# A minibinder for a bacterial cytochrome c domain

The surface that the binder covers on its target, a bacterial cytochrome c domain-containing protein, combines an exposed strand with a patch of aromatic side chains, bordered by loops and charged residues. The 65-residue binder starts with its third strand paired to the target's strand and its second helix lying across the patch.

Target sequence: MFRLSARYAFLASSALWLQPSMAAADDTQIARGEYLVTIGGCNDCHTPGYFFGKPDTSRFLGGSDVGFEIPGQGVFVGRNITPDKETGIGGWTREEIVTALQTGQRPDGRVLAPIMPWHAFAQLTEEDVTSIAVFLQSLKPVSNHVPGPFKPGEKVSTFLFRILPPGETAATAPN

Starting binder: MQTQIFRVGGRNFQVVAPEPEPMDDRSKLFEITIRLLDDDPDPPTNEEILAVARLFAESLRRAYQ

In silico complex, binder last:
């Protein structure tokens, strides 16, 4: 008879506490980030084709094909936020992504225009904004150079949503 | 050219755009304008601009089925 055999059977339970829940936590963080990106509307301004009624899902978050002209400020085009190193944010640390979302401060020193609503994203919890950064870092890289931003009076190379100042008409299309 | 009016936050916005075309003929879609129709001196907010742009995009999706 050997009572220690029963105790060793109970000690096998230590392997059970290493269960898949640890892997599910990583998948849960990515899924939370995806949810937040979806309800935050990032796809609208960062995926080509959205404003033409047909988002290009093969280039999800790979940069906009539309600029917004804001009177007196210039033209702002949604950047490639995939982890592509050359044309996206693949050269950014997670902390740099979080800082850009919370404060509008980019690693290169430029402050994002408020049409990118970083004031609203500043309300996210640290956990939630980190989940967004983790999700963005998990994307497939998309190689797509996004032009701009353009200063007032600069020649614009993208399709344009032009916001007219008060009293100005839509009669003239600059070519 | 087509004109659509969207009501956002109690204010009326005019969107003037080229006529809908097949997506593969983008040479005809180079500018869309958004203008506040009301005689309100306050300029459009960023939230209003984005909401109007989203409503316009939705209208195009419906036209393409």
């Amino acid at each position: 008879m050997f009572r220690l055999s029963a105790r060793y059977a109970f000690l096998a339970s230590s392997a059970l506490w290493l269960q898949p829940s640890m892997a599910a936590a990583d998948d849960t963080q990515i899924a939370r980030g995806e949810y937040l990106v979806t309800i935050g509307g990032c796809n609208d301004c960062h995926t080509p084709g959205y404003f033409f009624g047909k988002p290009d899902t093969s280039r999800f978050l790979g940069g906009s094909d539309v600029g917004f002209e804001i009177p007196g400020q210039g033209v702002f085009v949604g950047r490639n936020i995939t982890p592509d190193k050359e044309t996206g944010i693949g050269g950014w640390t997670r902390e740099e992504i979080v800082t850009a979302l919370q404060t509008g401060q980019r690693p290169d020193g430029r402050v994002l225009a408020p049409i990118m609503p970083w004031h609203a994203f500043a309300q996210l919890t640290e956990e939630d904004v980190t989940s967004i950064a983790v999700f963005l870092q998990s994307l497939k890289p998309v190689s797509n150079h996004v032009p701009g931003p353009f200063k007032p009076g600069e020649k614009v190379s993208t399709f344009l949503f032009r916001i007219l100042p008060p009293g100005e008409t839509a009669a003239t299309a600059p070519n | 050219m087509q004109t659509q009016i969207f009501r956002v936050g109690g204010r009326n916005f005019q969107v003037v755009a080229p006529e809908p075309e097949p997506m593969d003929d983008r040479s005809k879609l180079f500018e869309i304008t958004i203008r506040l129709l009301d005689d309100d001196p306050d300029p459009p907010t960023n939230e209003e601009i984005l909401a109007v742009a989203r409503l316009f995009a939705e209208s195009l999706r419906r036209a393409y089925q």

All structures and binding effects described here are computed, not measured in a laboratory. Each variant is compared with the parent, the best design so far, and every replacement is made in the binder.

## The paired strands

The first variant combines Gln2Leu, Leu29Val and Thr33Val. Gln2 has no stable target contact, Leu29 grazes target Phe159, and Thr33, in the third strand, rests against target Leu164 and Ala170. According to the structural model, the combination leaves binding essentially unaffected, and the parent stays. Val33 keeps only the Leu164 contact. Binder Val16 loses target Ala170 while binder Pro43 gains target Pro166, so small losses and gains may cancel.

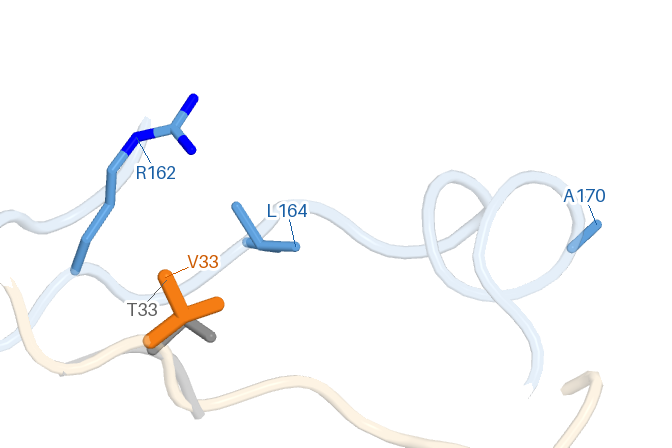
Thr33Val beside target Arg162, Leu164 and Ala170, with the old side chain gray, the new one orange and target residues blue. Only one of the repeated predictions is pictured each time, with dashes for its possible hydrogen bonds; the text goes by what most predictions agree on, which may be fewer bonds.

The next replacements are Leu29Asp, Glu31Val and Ile32Val, where a loop enters the third strand. Leu29 brushes target Phe159, and Glu31 forms a salt bridge with target Arg162. Ile32 touches target Phe161 and makes backbone hydrogen bonds to Leu160 and Arg162. Their predicted effect on binding is to strengthen it, and this variant becomes the parent.

Asp29 has no stable contact, Val31 lies against target Leu160 and Arg162, and Val32 adds target Phe159 while preserving the backbone bonds. Valine favors extended backbones, so a better-seated strand may outweigh the lost salt bridge, although no single replacement can be credited.

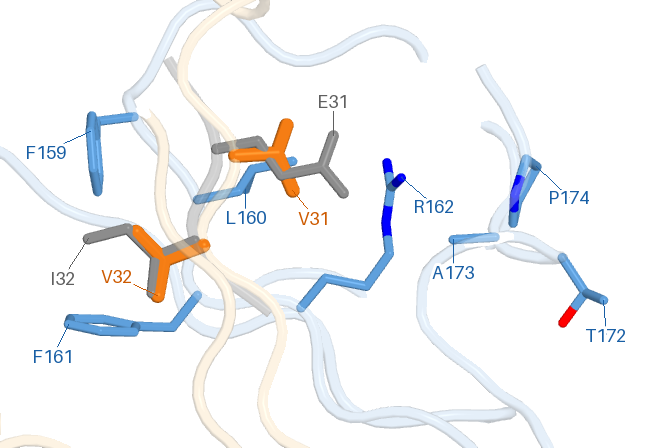
Ile32Val and Glu31Val with target Phe159, Leu160, Phe161 and Arg162.

## The start of the second helix and the outer strands

Asn46Trp changes a second-helix residue that hydrogen-bonds to the backbone of target Pro114 and touches both Pro114 and Ile115. After this replacement, the predicted affinity is lower, so the parent is kept. Trp46 reaches target Ile70, but the hydrogen bond disappears and binder Ile49 loses target Ile115. The bulky ring probably disturbs neighbouring packing.

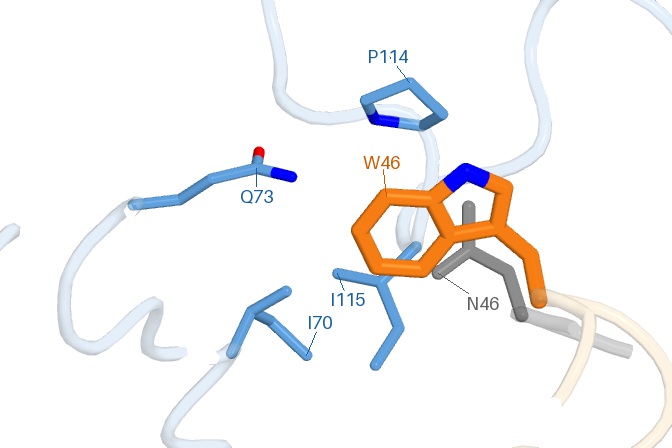
Asn46Trp with target Ile70, Gln73, Pro114 and Ile115.

Another variant joins Gln4Phe and Pro20Val with Asn46Gly. Of the original residues, only Asn46 engages the target steadily, at Pro114 and Ile115. According to the prediction, this variant binds worse than the parent and is set aside. Gly46 only skims Ile115, and binder Ile34, Arg35 and Pro43 also lose contacts. The cost could come from any of the replacements or their combination.

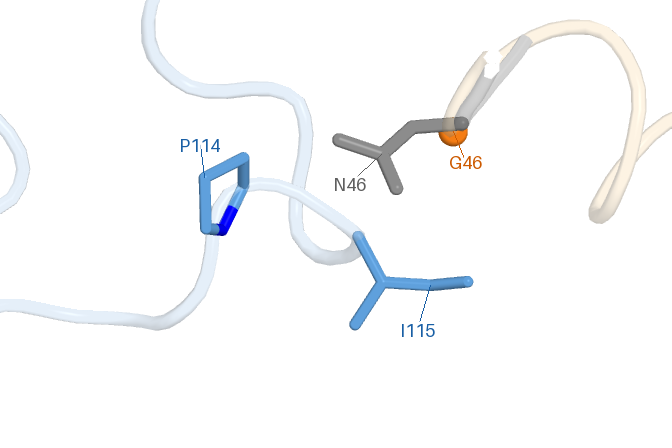
Asn46Gly beside target Pro114 and Ile115.

Asn46Gly now comes with the second-strand replacements Gln14Glu and Val16Thr. Gln14 has no stable contact, whereas Val16 touches target Ala170. As a result of these replacements, computed affinity roughly holds, and the parent remains. Gly46 again lacks the hydrogen bond, but Thr16 keeps Ala170 and binder Arg61 gains a hydrogen bond to the backbone of target Tyr50. The Asn46 bond therefore seems dispensable in at least this setting.

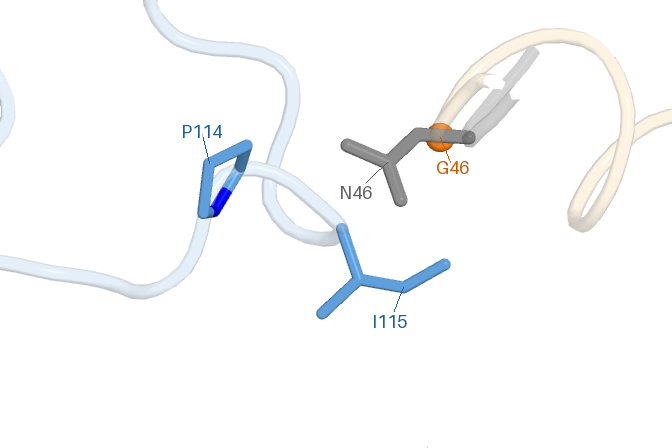
Asn46Gly with target Pro114 and Ile115.

Val16Thr alone puts a hydroxyl in place of a methyl group on the residue touching target Ala170. According to the structural model, this leaves binding about the same, and it is not carried forward. Here Thr16 has no lasting target contact, which suggests that its packing against Ala170 contributes little.

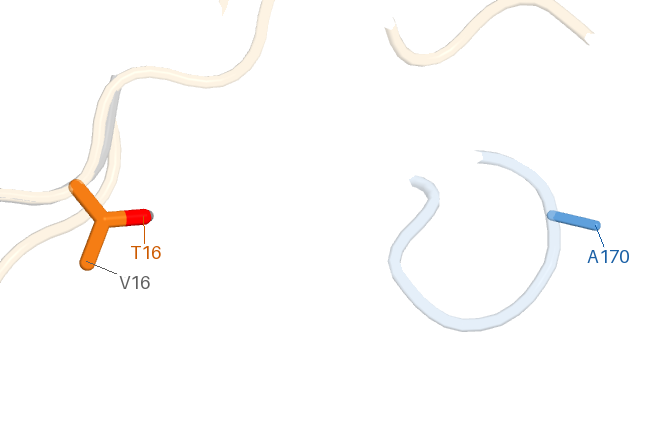
Val16Thr near target Ala170.

## Around target Phe161

Ile34Glu alters a third-strand residue that lies against target Phe161 and Ile163 and makes backbone hydrogen bonds to Arg162 and Leu164. What this does to predicted binding is weaken it, so the parent stands. Glu34 retains those contacts, but binder Ile49 and Leu50 lose target Phe68, and binder Asn46 loses its hydrogen bond. A carboxylate is costly to remove from water, and among these nonpolar groups it probably unsettles the adjacent helix too.

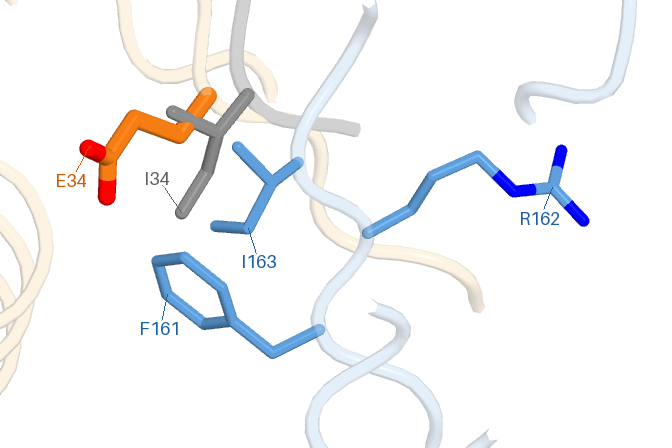
Ile34Glu with target Phe161, Arg162 and Ile163.

Phe30Ile, Thr33Asp and Ala57Phe come together. In the parent, Phe30 touches target Phe159 and bonds to the Leu160 backbone, Thr33 meets target Arg162 and Leu164, and helical Ala57 faces target Tyr50 and Phe51. After these replacements, modelled affinity is about the same, and none is kept.

Ile30 preserves the old contacts, Asp33 forms a salt bridge with Arg162, and Phe57 reaches target Phe51, Phe52, Phe159 and Phe161. Losses at binder Arg35 and Pro43 may offset these gains.

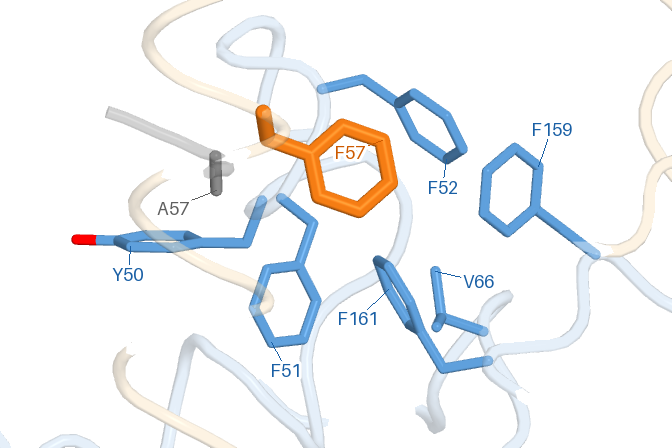
Ala57Phe among target Tyr50, Phe51, Phe52, Phe159 and Phe161.

## The rim of the interface

Pro22Ala replaces a first-helix residue with no stable target contact. According to the prediction, this variant binds better than the parent and takes its place. Ala22 also stays clear of the target, but binder Met23 now touches target Phe159, and binder Asp24 forms a salt bridge with target Lys54. Meanwhile, binder Phe30 gives up its packing and backbone bond, and binder Val31 loses target Arg162. Removing proline's backbone constraint plausibly lets the first helix settle against the target.

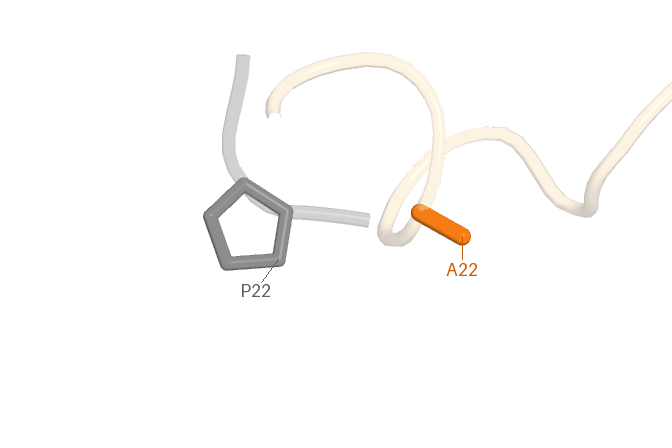
Pro22Ala, with the old binder laid onto the new pose and no target residue close enough to draw.

Glu47Ala removes a charge from a second-helix position without a steady target partner. As a result, predicted affinity more or less holds, and the parent is unchanged. Ala47 likewise makes no stable contact, and binder Pro43 gains target Pro166. The glutamate appears to matter little to the interface.

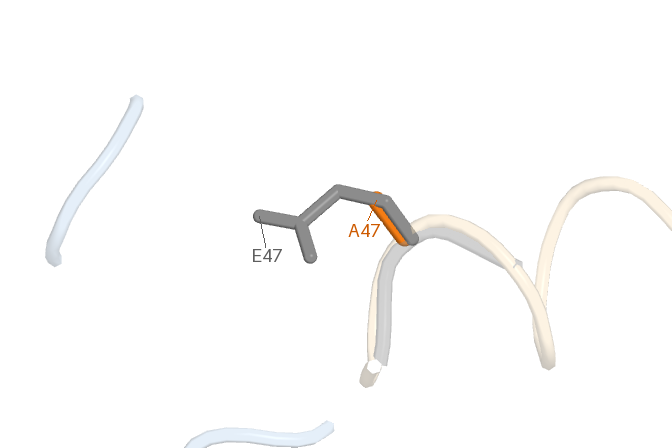
Glu47Ala, with no target residue near enough to be shown.

The next variant carries Gln4Val, Arg26Pro and Pro43Glu. Gln4 has no stable contact. In the loops, Arg26 leans on target Phe52 and forms a salt bridge with Asp65, while Pro43 grazes target Pro166. According to the structural model, the combination decreases binding, and it is dropped. Glu43 settles against Pro166, and Pro26 keeps Phe52 but cannot pair with Asp65, a possible source of the loss.

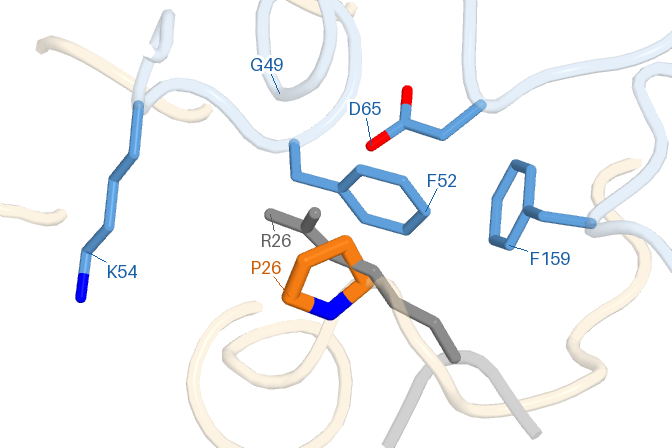
Arg26Pro with target Phe52, Lys54, Asp65 and Phe159.

Arg26Pro by itself isolates the change beside target Phe52 and Asp65. Its computed effect on binding is to weaken it, and the parent keeps arginine. The salt bridge again vanishes, and renewed contacts at binder Phe30 and Val31 do not make up for the change. The charge pair is probably valuable, though proline may also distort the loop.

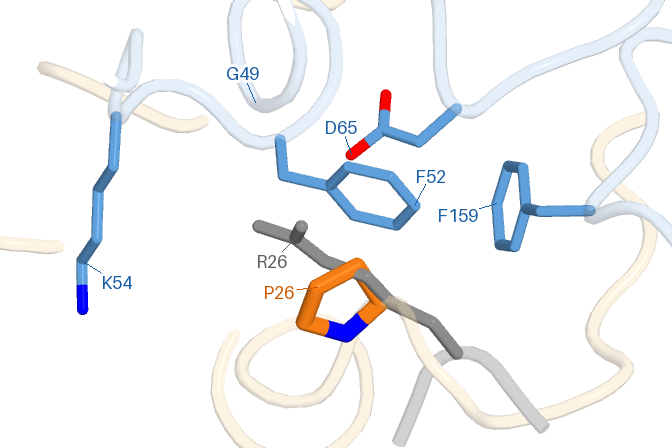
Arg26Pro near target Gly49, Phe52, Lys54 and Asp65.

## The aromatic patch and its borders

Val32Leu is combined with Ala53Asn and Arg54Asn in the second helix. Val32 pairs with the target strand and touches Phe159 and Phe161. Ala53 nestles among target Phe51, Phe68 and Phe161, and Arg54 only brushes target Asp44, Tyr50 and Phe51. After these replacements, predicted affinity is far lower, and the parent stays.

The variant has no reliably modelled pose, so its contacts cannot be read. A larger, polar residue in the aromatic niche of Ala53 is a plausible cause, but the other replacements may contribute.

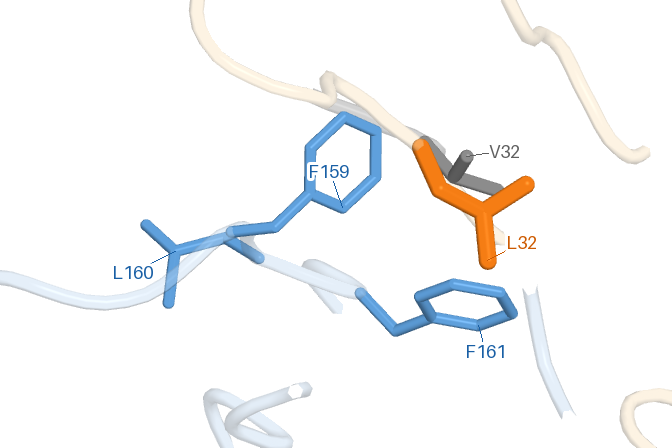
Val32Leu, with the variant laid onto the parent's pose beside target Phe159, Leu160 and Phe161.

Arg26Phe, Asp42Met and Leu50Phe follow. Arg26 engages target Phe52 and Asp65, loop residue Asp42 has no stable contact, and helical Leu50 touches target Ile115. According to the prediction, this variant binds far worse than the parent and is discarded. Phe50 adds target Cys45 and Pro117, while Phe26 keeps only Phe52. The missing salt bridge fits the Arg26Pro result, but the contacts do not explain the size of the drop.

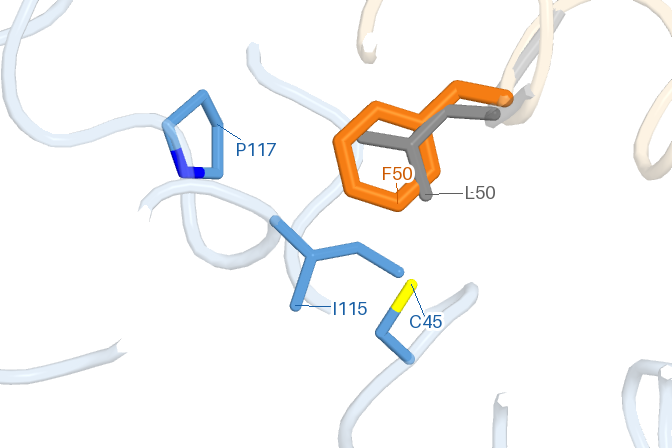
Leu50Phe with target Cys45, Ile115 and Pro117.

Met23Arg, Asp24Met and Leu60Asn involve both helices. Met23 lies against target Phe52 and Phe159, Asp24 pairs with target Lys54, and Leu60 also covers Phe52. As a result of these replacements, expected affinity decreases, and the parent is retained. Arg23 keeps only Phe159, Met24 has no stable contact, and Asn60 bonds to the backbone of target Phe51 instead of covering Phe52. Lost nonpolar packing and the lost salt bridge may both count.

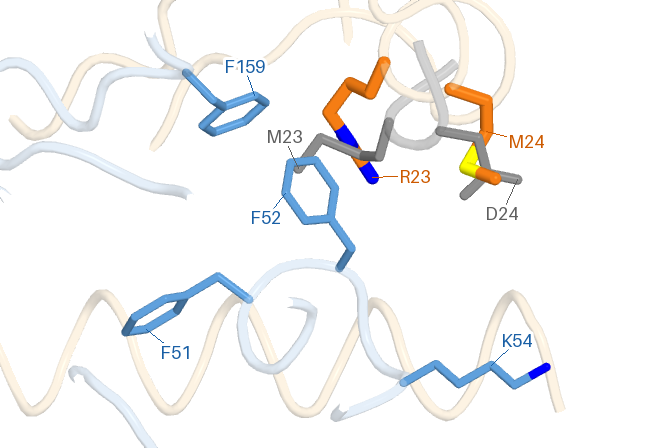
Met23Arg and Asp24Met with target Phe51, Phe52, Lys54 and Phe159.

Tyr64Glu changes the end of the second helix, where tyrosine rests on target Gly53 and Lys54. According to the structural model, it decreases binding, so tyrosine stays. Glu64 touches Lys54 without forming a salt bridge and loses Gly53. A broad ring seems to suit this loop better than a nearby opposite charge does.

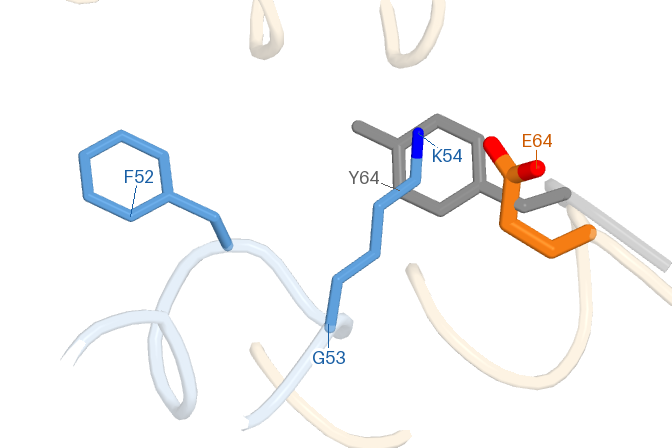
Tyr64Glu beside target Phe52, Gly53 and Lys54.

Ile34Gln, Leu50Trp and Arg61Ile replace side chains that touch target Ile163, Ile115 and Gly53, respectively. What they do to modelled binding is weaken it, and the parent remains. Gln34 keeps the backbone bonds, Ile61 keeps Gly53, and Trp50 spreads onto target Cys45, Phe51 and Phe68. However, binder Asn46, Ile49 and Phe56 lose packing. Polarity at position 34 or crowding at position 50 would fit the earlier variants, though neither is isolated here.

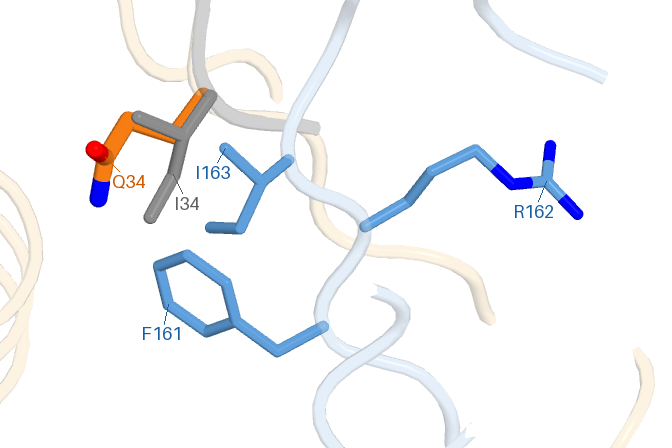
Ile34Gln with target Phe161, Arg162 and Ile163.

## The whole interface

The best design carries Pro22Ala, Leu29Asp, Glu31Val and Ile32Val, and is predicted to bind far better than the starting binder, with a confidently modelled interface.

Final binder: MQTQIFRVGGRNFQVVAPEPEAMDDRSKDFVVTIRLLDDDPDPPTNEEILAVARLFAESLRRAYQ

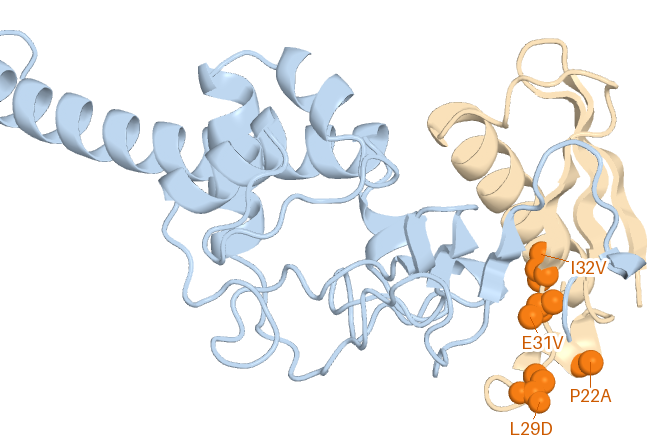
The final complex, with the target pale blue, the binder pale orange and side chains that differ from the start as orange spheres.

The predictions favor a binder strand whose positions 32 and 34 make backbone hydrogen bonds to target Leu160, Arg162 and Leu164. Branched, nonpolar side chains suit it: isoleucine at 34, and valines at 31 and 32, although these were only tested together with Asp29.

Over the aromatic patch, the favored helix presents small Ala53 and Ala57, surrounded by hydrophobic Ile49, Leu50, Phe56 and Leu60. At the rim, the predictions favor binder Arg26 opposite target Asp65, Tyr64 over target Gly53 and Lys54, and alanine rather than proline at 22, with Met23 against target Phe159 and Asp24 paired with target Lys54.

Single replacements argue against glutamate at binder position 34 or 64, tryptophan at 46 and proline at 26. Combined replacements suggest, less firmly, avoiding large aromatics at 50 and polar residues at 23, 53 and 60. A bigger side chain often touches more of this target without improving predicted binding, so each replacement is best judged together with what its neighbours gain or lose.